Substitutions in an antibody Fv modelled against a Streptomyces NTF2-family protein

A loop phenylalanine, which several hydrophobic antibody side chains meet in the starting model, is the landmark of this site on a nuclear transport factor 2 family protein from Streptomyces. All structures and effects described here come from prediction, and none has been confirmed by experiment.

Target sequence: MNDLLDLRRLVETYALAVDRKDRDLLGEVFTPDARLVVHRADGTVGRERTSAQERAQILDELAAFRHTFHLVGNHLADVDGSTATGVVYCLAHHYDADPRGSVDLVIPVRYEDDYVRTADGWRIAARTVHLLWHERRTYPAAGT

Starting Fv: VH: EVQLLESGGGLVQPGGSLRLSCAASGFYFSFYYMNWVRQAPGKGLEWVSSISQRSNLIYYADSVKGRFTISRDNSKNTLYLQMNSLRAEDTAVYYCAGYEIFFEPIVWGQGTTVTVSS VL: DIQMTQSPSSLSASVGDRVTITCRSSQRVGYELNWYQQKPGKAPKLLIFVASKRDSGVPSRFRGSGSETDFTLTISGLQPEDSATYYCQQTNSYRWTFGGGTKVEIK

Residues are numbered sequentially along each chain, without a standard antibody scheme. At the outset, heavy-chain F31, I101 and F102 rest on that phenylalanine, target F65, while the light chain faces target R40 through R47. Each mutant is built on and compared with the incumbent, the best design up to that point.

(1) Heavy-chain F31->I/N56->H likely has no effect on binding, according to the model. In CDR-H1, F31 lies against target F65, D96, V103 and L105, whereas the smaller isoleucine reaches only F65. In CDR-H2, H56 turns a glancing contact into a hydrogen bond to the target D60 backbone and packing against A63. Light-chain Y94 loses its hydrogen bond to target E61. Gains and losses may cancel, and the starting design remains the incumbent.

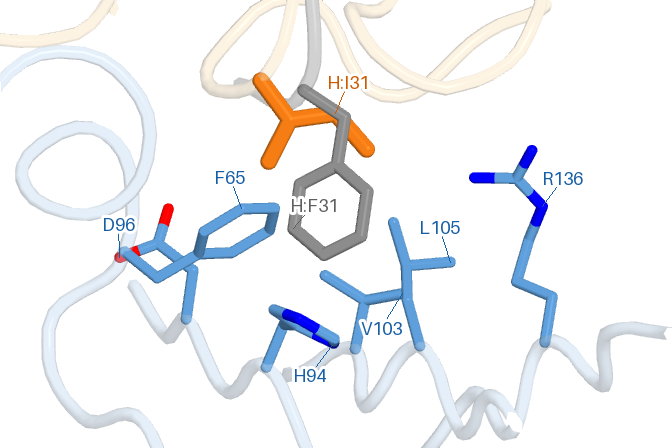
Heavy-chain F31->I, with the old side chain in gray, the new one in orange, and target residues including F65, V103 and L105 in blue. Each close-up shows one of several predicted models, with close polar atoms joined by dashes; the text counts only contacts that most of the models share.

(2) For heavy-chain S30->K/F31->Y, the prediction is a setback. K30, like the serine, only grazes target D96. Y31 also just brushes D96, giving up the phenylalanine's packing, and heavy-chain Y28 leaves target V103. The added hydroxyl may be hard to accommodate in this largely nonpolar patch, although the lysine could contribute. Neither substitution is kept.

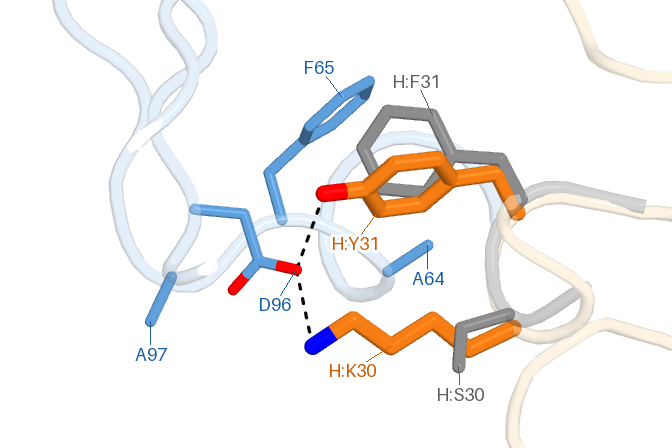
Heavy-chain S30->K/F31->Y near target A64, F65 and D96, with the old binder superposed on the new pose.

(3) Judged against the incumbent, the heavy-chain Y28->F/E100->R/F103->W mutant has a far looser predicted hold. Beforehand, Y28 touches target V103, while in CDR-H3, E100 pairs with target R136 and F103 rests on H134. The mutant cannot be placed reliably, so its contacts are unknown. An arginine facing R136 would replace attraction with repulsion, and tryptophan might crowd H134, but no single cause can be assigned. The mutant is dropped.

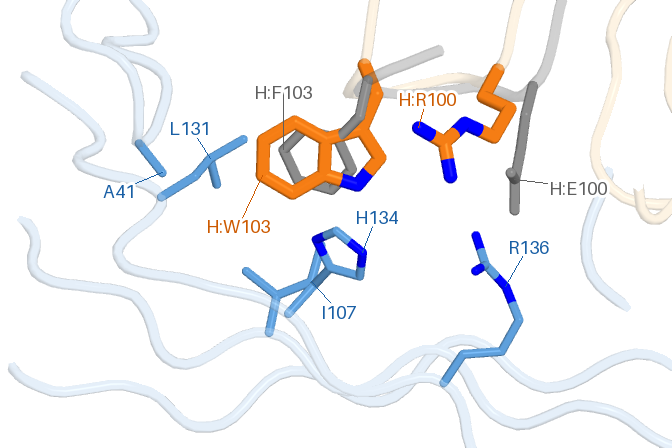
Heavy-chain E100->R/F103->W, shown with target L131, H134 and R136.

(4) Following light-chain E32->W/Y94->W, the Fv is expected to bind much less tightly. E32 in CDR-L1 originally forms a salt bridge with target R40, and Y94 in CDR-L3 lies against and hydrogen-bonds to target E61. Again no dependable pose emerges. Two bulky indoles may fit poorly among these charged residues, and the incumbent stands.

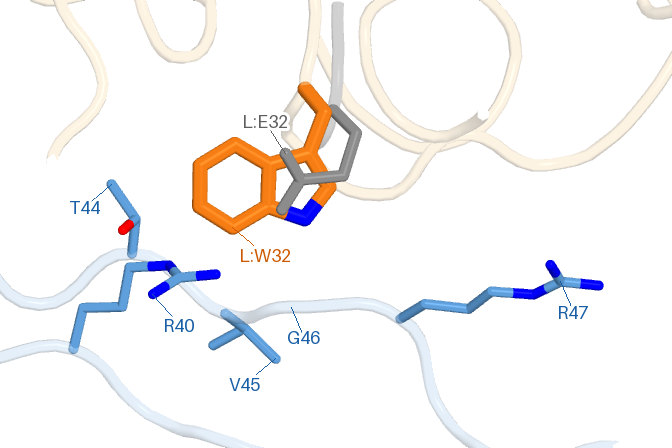
Light-chain E32->W, shown with target R40, V45 and R47.

(5) The model suggests that heavy-chain E104->D with light-chain G30->N/Y31->R enhances binding. Neither E104 nor G30 has a stable target contact, but D104 forms a salt bridge with target R40 and N30 hydrogen-bonds to the target E48 backbone. R31 abandons the tyrosine's contact with target V45, while nearby light-chain R28 now engages target T50 and E54. These polar gains apparently outweigh further losses: heavy-chain R54 with target D96, light-chain V50 with target T44, and the light-chain Y94 hydrogen bond to target E61. All three substitutions enter the new incumbent.

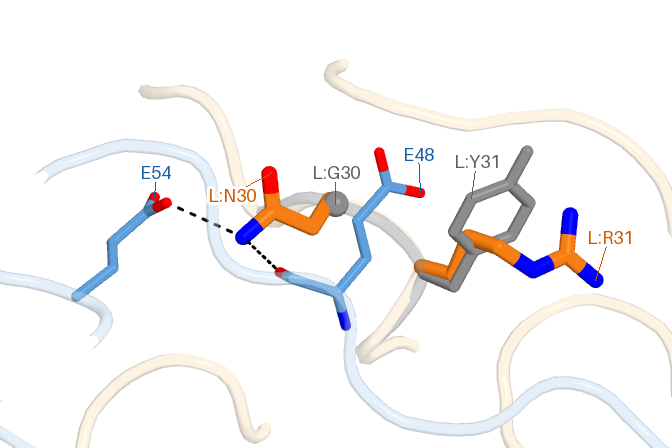
Light-chain G30->N/Y31->R near target E48 and E54, with the old binder superposed on the new pose.

(6) Heavy-chain L57->F with light-chain E32->K/F49->G amounts to a computed setback. F57 settles against target D60 and A63, where leucine only skims D60, and framework position 49 makes no lasting contact in either form. K32 still leans on target R47 but places a positive charge beside both R47 and R40, a plausible penalty. The light-chain R28 salt bridge to target E54 also disappears. Despite new polar contacts from heavy-chain R54 and F102, the mutant is not retained.

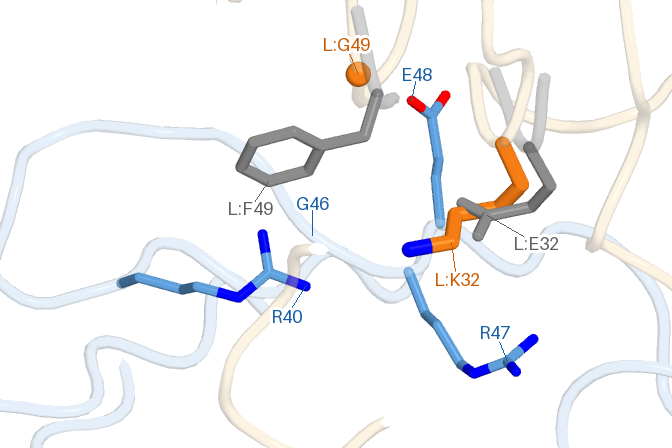
Light-chain E32->K/F49->G, shown with target R40, R47 and E48.

(7) Relative to the incumbent, heavy-chain R54->G/F103->D loosens the modelled hold. R54 in CDR-H2 spans target A64, F65 and R66, whereas glycine scarcely reaches A64. D103 gains a salt bridge to target R136 but surrenders packing on L105 and H134, and heavy-chain F102 loses target L131. One ion pair seems insufficient to replace so much buried surface, so both substitutions are discarded.

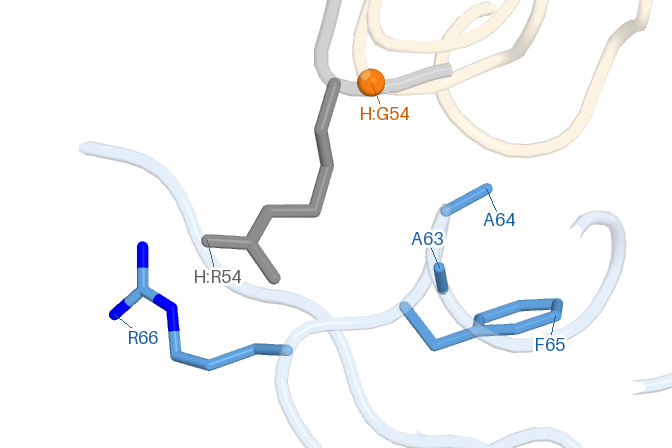
Heavy-chain R54->G beside target A64, F65 and R66.

(8) After light-chain R54->L/N92->K, the Fv should bind about as tightly as the incumbent, by prediction. Position 54 in CDR-L2 has no persistent target contact with either residue. In CDR-L3, N92 grazes target Q57, and K92 grazes target R47 and E54 without forming a salt bridge. Little changes at the interface, and the incumbent stays.

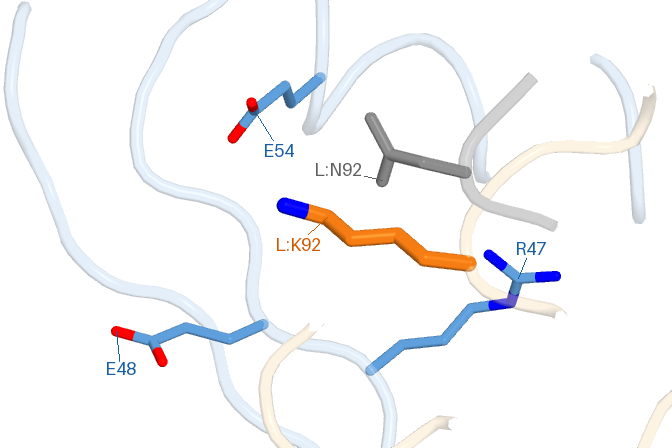
Light-chain N92->K near target R47, E48 and E54.

(9) By the model's account, heavy-chain Y28->L with light-chain V50->D likely diminishes binding. L28 preserves the tyrosine's contact with target V103, and D50 in CDR-L2 turns a marginal contact into a salt bridge with target R40. The only contact clearly lost is heavy-chain F102 with target L131, so the contacts do not readily explain the decline. The pair is set aside.

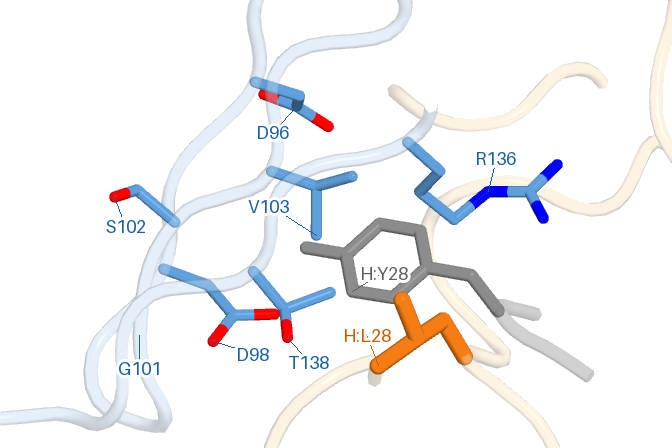
Heavy-chain Y28->L, shown with target V103, R136 and T138.

(10) The computed verdict on heavy-chain F31->L/L57->N is a setback. L31 keeps target F65 and V103 but not D96 or L105, and heavy-chain F102 again slips off target L131. N57 is as marginal at target D60 as the leucine. Reduced coverage of the hydrophobic patch may be responsible, and the incumbent is unchanged.

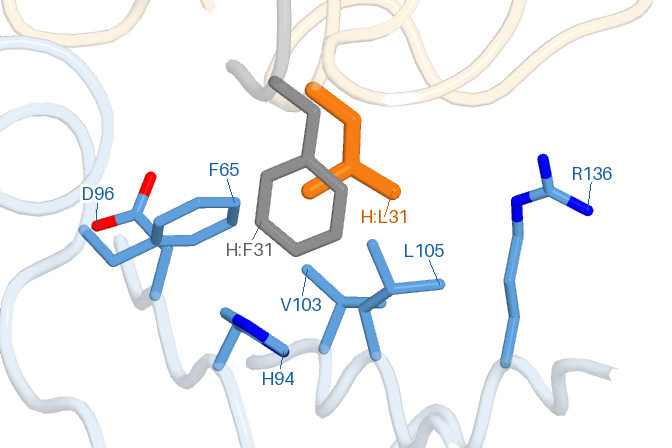
Heavy-chain F31->L among target F65, D96, V103 and L105.

(11) Compared with the incumbent, heavy-chain S30->T/F31->I with light-chain E32->D gives a looser predicted hold. T30 remains peripheral, like the serine. I31 leaves the F65 patch altogether for target R136, and D32 only skims target R47, against which the glutamate packs. Heavy-chain Y33 gains target A64 while F102 loses target L131. Since I31 is tolerated in mutant 1, where it still touches F65, its displacement here may matter more than its identity. None of the three is adopted.

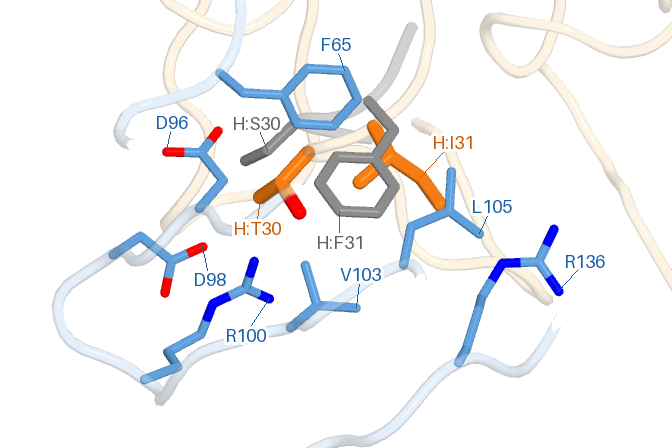
Heavy-chain S30->T/F31->I, shown with target F65, D96, V103 and R136.

(12) With heavy-chain F31->M/D104->T, binding is expected to be about as tight as the incumbent's. Flexible methionine retains the phenylalanine's contacts with target F65, V103 and L105, missing only D96. T104 lies against target R40 in place of the salt bridge, suggesting that this ion pair is not indispensable. The incumbent keeps F31 and D104.

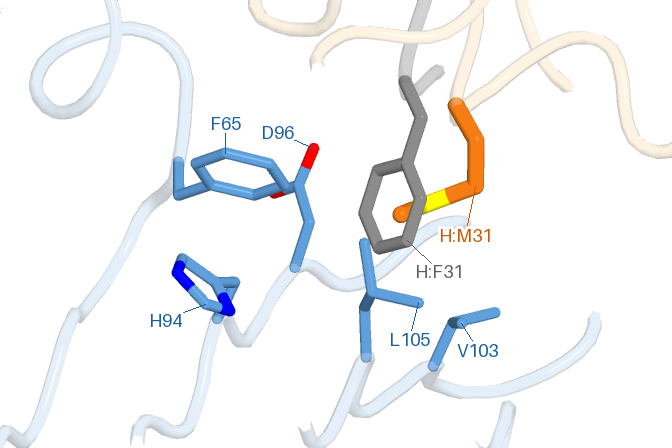
Heavy-chain F31->M among target F65, V103 and L105.

(13) Modelling indicates that heavy-chain R54->K with light-chain K53->N enhances binding. K54 keeps target A64, releases F65 and the like-charged R66, and forms a salt bridge with D96. In CDR-L2, N53 stays on target T44 and trades a salt bridge with D42 for a hydrogen bond to the V45 backbone. Further hydrogen bonds join heavy-chain F102, through its backbone, to target R40, light-chain N30 to target T50, and light-chain E32 to the target E48 backbone. This network plausibly offsets the loss of heavy-chain N77 from target R100 and heavy-chain F103 from target L105. Both substitutions join the incumbent.

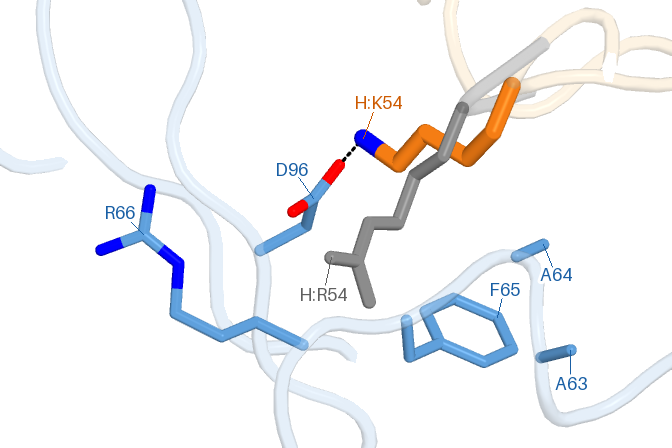
Heavy-chain R54->K, shown with target A64, F65, R66 and D96.

(14) Light-chain E32->D/N92->Y is, in the prediction, an improvement. D32 still lies against target R47 and exchanges the hydrogen bond to the E48 backbone for a salt bridge with R47. Y92 keeps the asparagine's hydrogen bond to target E54 and adds packing against it. Heavy-chain D104 stops packing against target R40, though their salt bridge persists, and light-chain N30 releases target T50. D32 makes no such salt bridge in mutant 11, so its value probably depends on its surroundings. Both substitutions are kept.

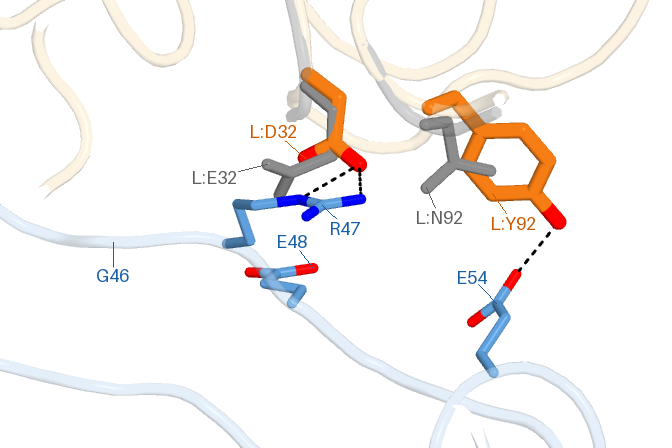
Light-chain E32->D/N92->Y beside target R47, E48 and E54.

The best design overall carries heavy-chain R54->K/E104->D and light-chain G30->N/Y31->R/E32->D/K53->N/N92->Y. Its interface is modelled with confidence, and its predicted binding is far better than that of the starting Fv.

Final Fv: VH: EVQLLESGGGLVQPGGSLRLSCAASGFYFSFYYMNWVRQAPGKGLEWVSSISQKSNLIYYADSVKGRFTISRDNSKNTLYLQMNSLRAEDTAVYYCAGYEIFFDPIVWGQGTTVTVSS VL: DIQMTQSPSSLSASVGDRVTITCRSSQRVNRDLNWYQQKPGKAPKLLIFVASNRDSGVPSRFRGSGSETDFTLTISGLQPEDSATYYCQQTYSYRWTFGGGTKVEIK

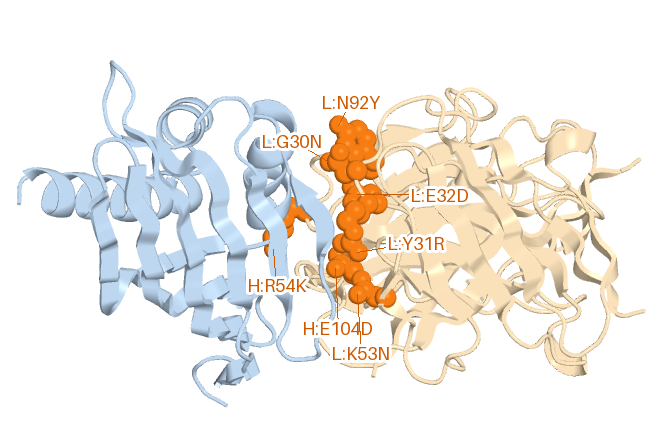
The final complex, with the target in pale blue, the Fv in pale orange and side chains that differ from the start as orange spheres.

The predictions favor a hydrophobic core with closely matched polar contacts around it, although no substitution is tested alone. Target F65, H94, V103, L105 and I107 call for nonpolar side chains, supplied by heavy-chain F31, I101 and F102, with Y28 and F103 alongside. Methionine appears tolerable at heavy-chain 31, whereas tyrosine, leucine and isoleucine bring no predicted gain. Target R136, R40 and R47 are met by acids at heavy-chain 100, heavy-chain 104 and light-chain 32, respectively, and target D96 by lysine at heavy-chain 54. Asparagines at light-chain 30 and 53 suit the accessible target backbone, while light-chain R28 and Y92 engage target E54.

The models disfavor mutants that put positive charge beside the target's arginines, introduce tryptophan at the contacts tried, or strip packing from heavy-chain 31, 54 and 103. An extra salt bridge does not by itself ensure better predicted binding.